# Binding along the edge of a dehydrogenase sheet

An exposed β-strand poses an awkward chemical problem. Its backbone offers hydrogen bonds, but water already satisfies them, and the side chains nearby mix greasy surfaces with charges. Our site is such an edge, on a D-isomer specific 2-hydroxyacid dehydrogenase catalytic domain-containing protein from Sphingobacteriaceae.

The target sequence: MKVVAYNIKPEEKEILVLANGKLHDLTLICNELNYSTVHYAIGKKAIIVSDDDILDKNILRELKSLGVQYLITRSIGTLHIDTEEASLLNIKIANTPYENQTIEGVARQTIRNLNLWENGKCVGRACCCANDCAALEDKSKHLKDGE

The starting 73-residue minibinder: QGYIYDNEAIAKEILEEMGVDEKDQKEILKKLEKSGFFEIEHYFKDGDKEAAKKEIKLILEPAVKEHLKKKNQ

This is the structural model for those sequences.
Amino acid sequence: MKVVAYNIKPEEKEILVLANGKLHDLTLICNELNYSTVHYAIGKKAIIVSDDDILDKNILRELKSLGVQYLITRSIGTLHIDTEEASLLNIKIANTPYENQTIEGVARQTIRNLNLWENGKCVGRACCCANDCAALEDKSKHLKDGE
Amino acid sequence: QGYIYDNEAIAKEILEEMGVDEKDQKEILKKLEKSGFFEIEHYFKDGDKEAAKKEIKLILEPAVKEHLKKKNQ
Repeated sequence: MKVVAYNIKPEEKEILVLANGKLHDLTLICNELNYSTVHYAIGKKAIIVSDDDILDKNILRELKSLGVQYLITRSIGTLHIDTEEASLLNIKIANTPYENQTIEGVARQTIRNLNLWENGKCVGRACCCANDCAALEDKSKHLKDGE
Repeated sequence: QGYIYDNEAIAKEILEEMGVDEKDQKEILKKLEKSGFFEIEHYFKDGDKEAAKKEIKLILEPAVKEHLKKKNQ
């Protein structure tokens, strides 16, 4: 599928490309996702973000209007994402929740999520539905450093 | 392992094809530079220049329309 990744650091770039191989069409953006960069998602089916990107209602609505259906955050936490608005927009959300949290491990989890969705499958434990996912556990406004 | 394209050269080519005058081209390209457009990398399965040009045009056409609309306010 056509994919755009935001907030890509130099050390992440090659690792994500290698994990992808030739499975998906990747567009990699070093800049954060914001109102000045959101339009780079035009024609992309999936978006990959970090926990430093803020996906409020307005950003999510713009992403939907550009054709985005899938959202992956390269984090366990989802406090940076308005998951209720994403649910209303029918945007599916996944995180990277598995034990290997190295840059390579996160990249492999990211590509696994894309592959599952492309094949019409559930992402399983990585699913971040607003009403019944890790959002209640990881989205505390009383954020705990070191989690 | 993927294809890295000169997004600035391709954008200038598209702006010229659209008949955008040189002053407006400079202003549009400056806005794109500030948002990191020229640092975007594409790793397409079947990548060629035409695939990259198509993607850049999708971004650029709305930006041109918005720029010209604001100028006429």

All structures and binding changes here are computed, not measured. Each mutant is built from and compared with the template, meaning the best design so far. Changes are always in the binder, and target residues are labelled as such.

## The loop and the paired strand

In the loop before the binder's strand, F37 rests on target Y40 and E39 on target C30. Is F37L with E39R an improvement or a regression? A large predicted regression, with no reliable placement for the binder. Losing the ring or reversing the charge could be responsible.

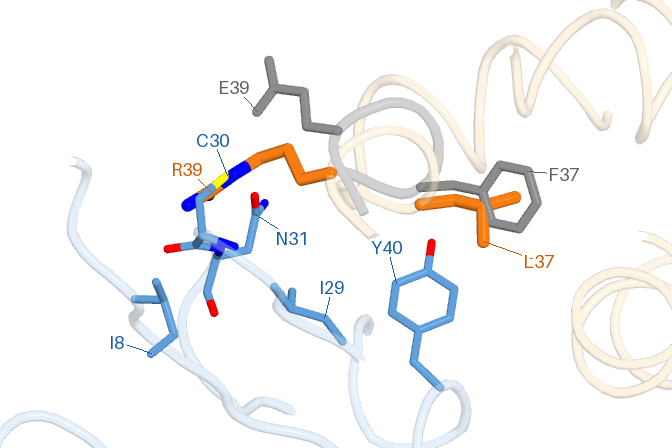
F37L and E39R laid onto the earlier pose near target C30 and Y40, with old side chains gray, new ones orange and target residues blue. Only one of the repeated predictions is pictured each time, with dashes for its possible hydrogen bonds; the discussion ignores those that don't recur across predictions.

Y43 lies against target V17 and L28 and pairs its backbone with target L26. F44 touches target D25, while K34 has no steady partner. Could K34E, F37R, Y43H and F44L tighten the hold? No, the predicted hold is far looser and the pose uncertain. Four changes obscure the cause, though F37 again loses its ring.

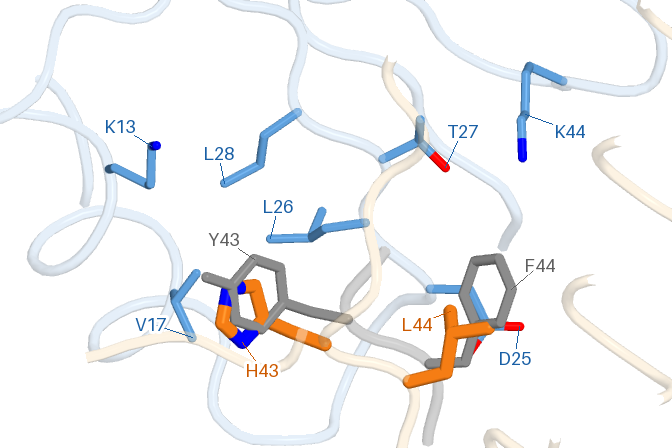
Y43H and F44L laid onto the earlier pose near target V17, D25 and L28.

Like F37, I40 meets target Y40, and it also touches target I29. Do F37M and I40F undermine the template? No, predicted binding keeps pace. M37 finds no steady partner and E39 leaves target C30, but F40 keeps both contacts and adds target T27, perhaps compensating.

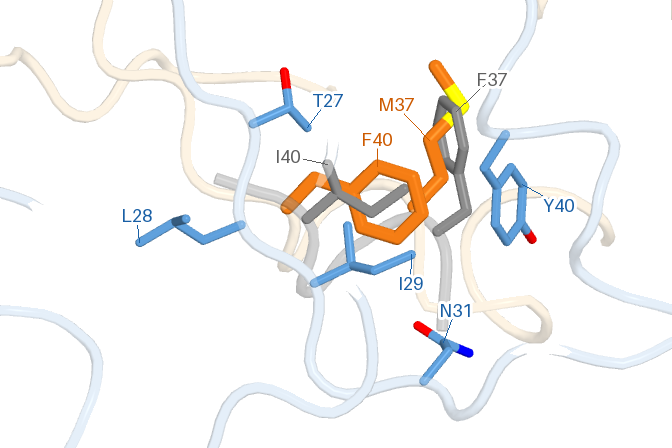
F37M and I40F near target T27, I29 and Y40.

S35, in the second helix, hydrogen-bonds to target Y40. E41 forms a salt bridge with target K13 and pairs its backbone with target L28. Imagine S35V with E41L: how would affinity compare? It is predicted to be lower, with no dependable pose. Neither greasy replacement can make its predecessor's polar side-chain bond, a plausible cause.

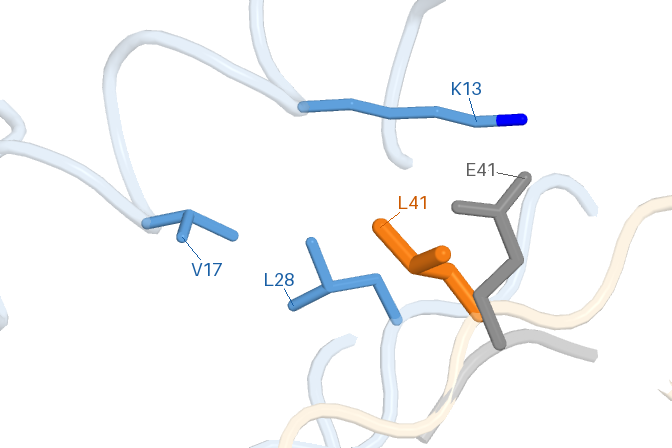
E41L near target K13, V17 and L28.

In the third helix, E55 forms salt bridges with target K2 and K44, and L58 grazes target I42. If we make E55D and L58E, do we lose affinity? No, predicted affinity is kept. The shorter D55 bridges only to target K44, E58 settles against target I42, and H42 loses a hydrogen bond to target T27. Those lost bonds seem dispensable here.

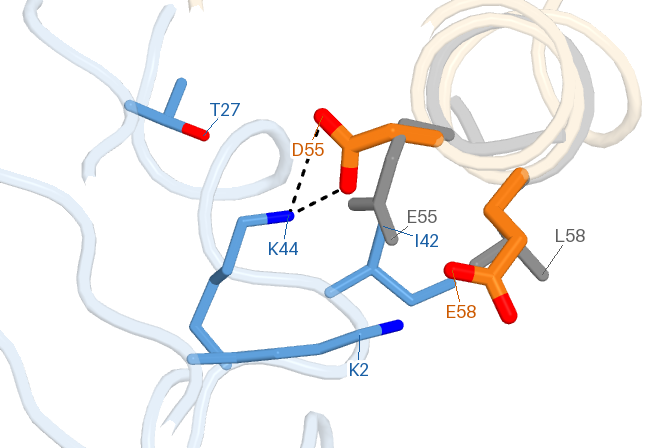
E55D and L58E near target K2, I42 and K44.

Back at the strand's entrance, I40 covers target I29 and Y40, and E41 meets target K13. Does the binder do better with I40L and E41Y? No, it is predicted to bind far worse, and its position becomes unclear. Tyrosine cannot form the salt bridge, though the reshaped neighbor may contribute.

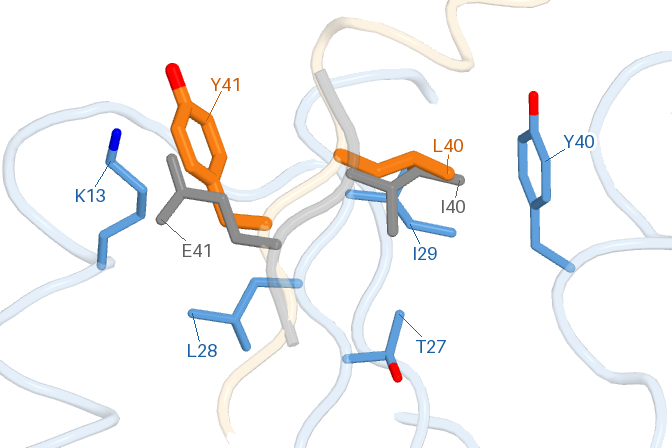
I40L and E41Y near target K13, I29 and Y40.

## The strand's ends and the helix alongside

F44 touches target D25 just past the strand, and I59 reaches target Y40 from the third helix. Is F44L with I59M an improvement or a regression? A predicted improvement, and the new template. Both keep their partners, while E39 leaves target C30. Flexible methionine may fit the ring better, but the contacts don't explain the gain or apportion it.

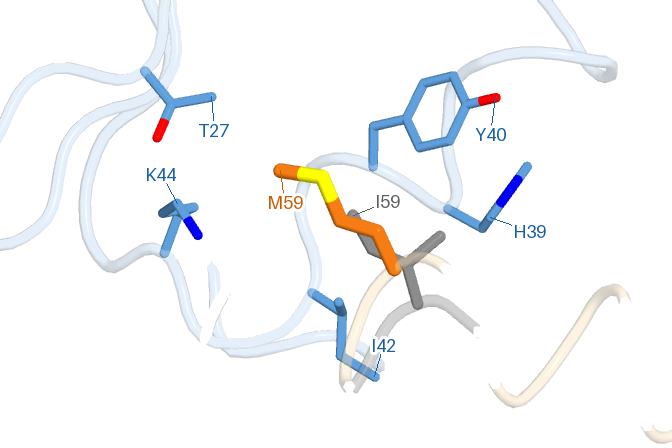
I59M near target H39, Y40 and I42.

Y43 covers target V17 and L28, while K45 touches target K22 and D25 and hydrogen-bonds to the latter through its backbone. Could Y43F and K45A tighten the hold? No, the predicted hold stays similar. F43 keeps the packing and pairing, A45 keeps target K22 and the backbone bond, and E39 regains target C30. Neither hydroxyl nor positive charge seems necessary.

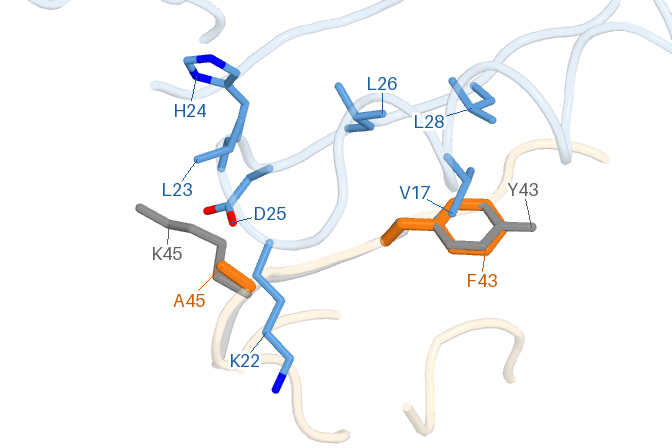
Y43F and K45A near target V17, K22, D25 and L28.

I40 spans target I29 and Y40, while L58 only brushes target I42. Do I40L and L58E undermine the template? Yes, predicted binding weakens. L40 keeps target I29 but loses Y40, and E58 merely skims target K2 and I42. L58E was tolerated earlier, so the lost ring contact is a reasonable suspect in this combination.

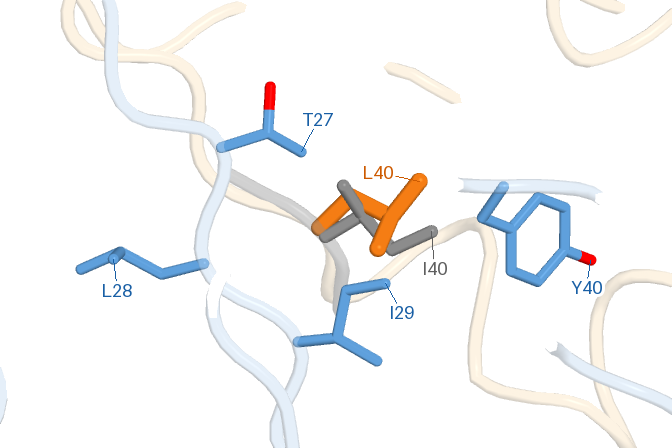
I40L near target I29 and Y40.

F37 and I40 both lean on target Y40. Imagine F37K with I40Q: what happens to affinity? The prediction is far lower, with no settled binding position. Two polar side chains probably make a poor cover for the target's tyrosine and isoleucine.

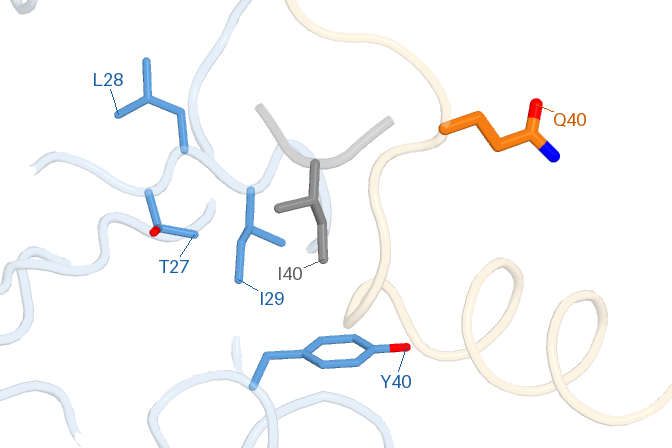
I40Q laid onto the earlier pose near target I29 and Y40.

I40 and K45 bracket the strand, one at target I29 and Y40, the other at target K22 and D25. If we make I40V and K45F, do we lose affinity? Yes, predicted affinity falls steeply, leaving the pose in doubt. Valine may be too short, or phenylalanine ill-suited to the charged target loop.

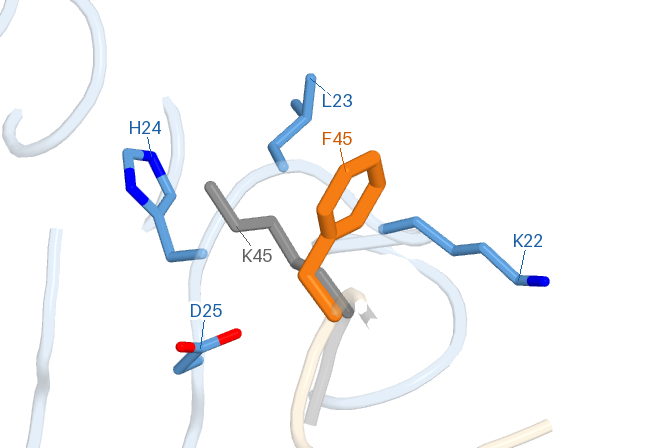
K45F near target K22, H24 and D25.

H42 touches and hydrogen-bonds to target T27, and K45's backbone bonds to target D25. Does the binder do better with H42Y and K45P? No, predicted binding is worse. Y42 still touches target T27 and P45 adds target H24, but both hydrogen bonds vanish. Proline's rigid backbone, lacking an amide hydrogen, may cost what alanine preserved.

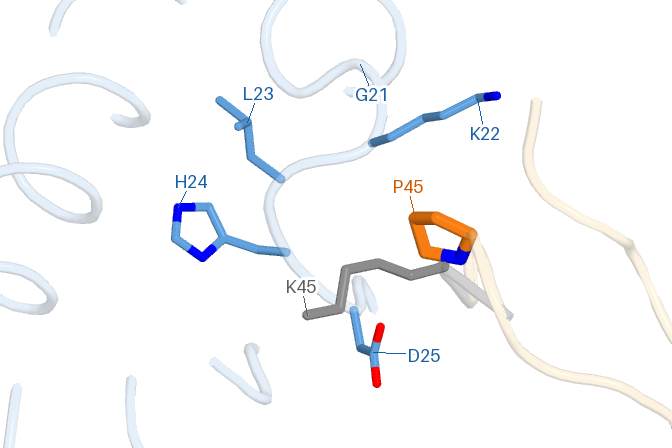
K45P near target K22, H24 and D25.

F37 sits on target Y40, and E55 bridges to target K2 and K44. Is F37H with E55D an improvement or a regression? A large predicted regression, without a trustworthy pose. Since E55D was tolerated before, suspicion falls on the more polar ring of histidine.

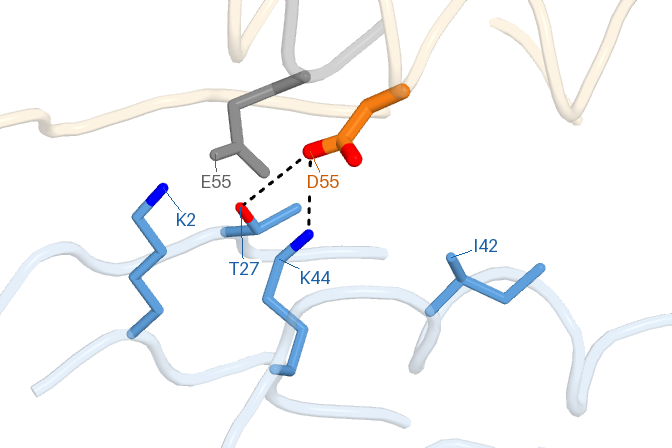
E55D near target K2 and K44.

## The third helix and the strand's side chains

H42 bonds to target T27, L58 brushes target I42, and A63 and V64 have no steady partners. Could H42F, L58E, A63M and V64T tighten the hold? Yes, the predicted hold is tighter, and all four enter the template. F42 lies against target T27, E58 forms a salt bridge with target K2, and M63 reaches target H39, while T64 stays unengaged. The wider interface may help, but no single change can take the credit.

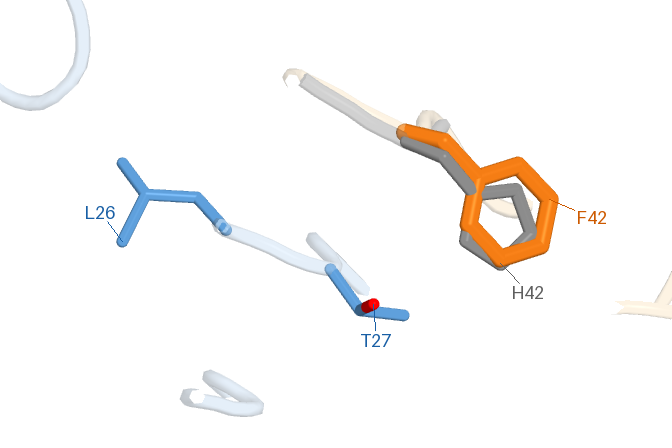
H42F near target L26 and T27.

F42 now covers target T27, beside Y43 on target V17 and L28. Do F42V and Y43H undermine that arrangement? No, predicted binding keeps pace. V42 only skims target L26 and T27 and E58 loses its bridge, but M59 gains target T27. H43 preserves the packing and backbone pairing, suggesting that several kinds of ring can serve there.

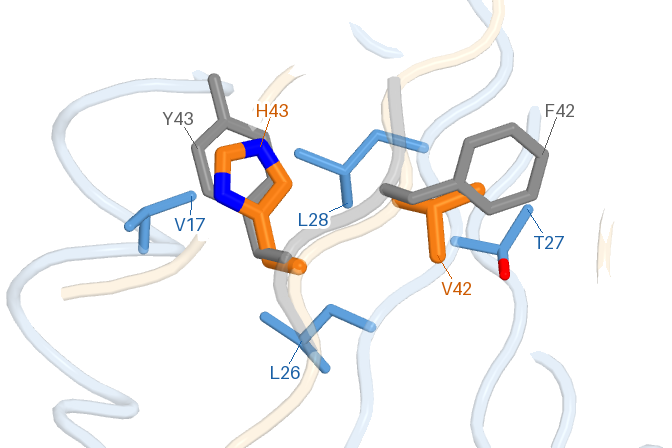
F42V and Y43H near target V17, T27 and L28.

I40 still covers target I29 and Y40, and E41 still bridges to target K13. Imagine I40A with E41Q: how would affinity compare? It is predicted to be far lower. A40 hardly reaches target L28 and I29, and Q41 keeps its backbone pairing but loses the salt bridge. New contacts from F37, M59 and P62 to target Y40, H39 and I42, respectively, apparently cannot replace the lost bulk and charge.

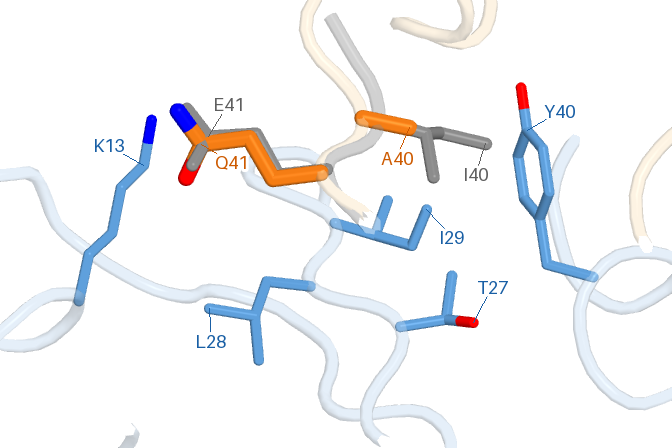
I40A and E41Q near target K13, I29 and Y40.

F37 and M59 flank target Y40, E41 faces target K13, and Y43 covers target V17 and L28. If we make F37Y, E41K, Y43H and M59L, do we lose affinity? Yes, predicted affinity drops sharply and the binder cannot be placed reliably. Lysine facing lysine suggests repulsion, although the other changes could contribute.

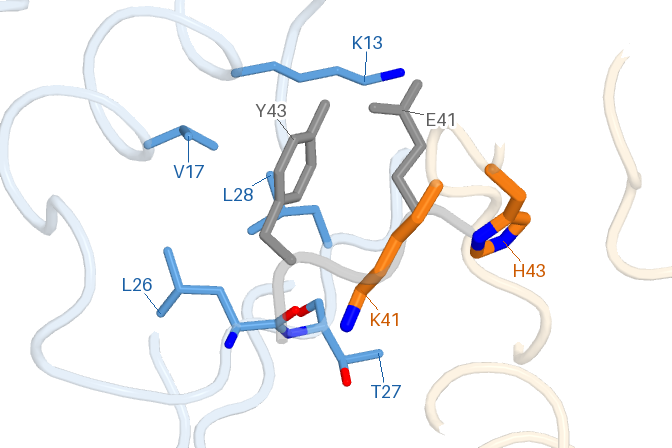
E41K and Y43H laid onto the earlier pose near target K13, V17 and L28.

In the third helix, A52 has no steady partner and P62 grazes target I42. Does the binder do better with A52V and P62L? Yes, predicted binding is better, and both join the template. L62 fits against target H39 and I42, while V52 stays unengaged. L32 gains target Y40, S35 gains target S36, and E58 loses its bridge. Leucine may add coverage and regularize the helix, though its effect is not isolated.

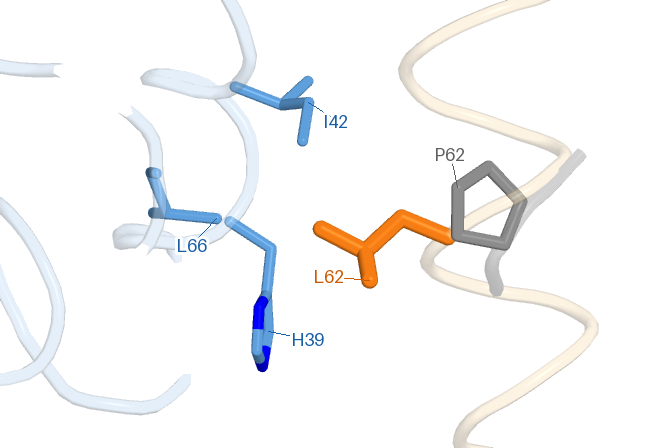
P62L near target H39, I42 and L66.

I40 touches target I29 and Y40, and M59 now touches target Y40 and I42. Is I40L with M59I an improvement or a regression? Neither, as predicted binding is on par. I59 keeps only target Y40, while L40 holds both its partners this time, so leucine's fit appears to depend on its surroundings.

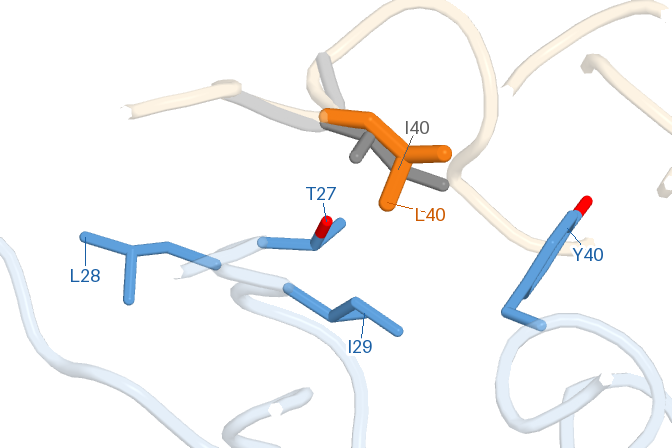
I40L near target I29 and Y40.

## What the target wants

The best design carries H42F, F44L, A52V, L58E, I59M, P62L, A63M and V64T. It is predicted to bind far better than the start, with a confidently modelled interface.

Its sequence: QGYIYDNEAIAKEILEEMGVDEKDQKEILKKLEKSGFFEIEFYLKDGDKEAVKKEIKEMLELMTKEHLKKKNQ

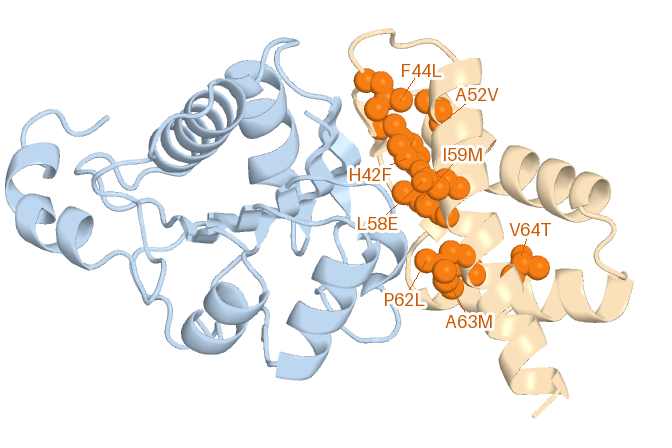
The final complex, with the target pale blue, the binder pale orange and side chains that differ from the start as orange spheres.

The predictions favor a binder strand paired with target L26 and L28 through positions 43 and 41. They favor glutamate at 41, opposite target K13, since every mutant replacing it fares worse, though always alongside other changes. Position 43 accepts tyrosine, phenylalanine or histidine, and 45 can be lysine or alanine, keeping its backbone bond to target D25.

Around target I29 and Y40, the predictions favor substantial hydrophobic side chains: phenylalanine at 37 and isoleucine at 40, with S35 supplying a hydrogen bond. On the third helix, the favored combination places M59, L62 and M63 over target H39, Y40 and I42, with an acid at 55 facing target K44.

The choices to avoid, all judged from combined changes, are polar or charged residues at 37, small or polar ones at 40, loss of the negative charge at 41, and proline or phenylalanine at 45.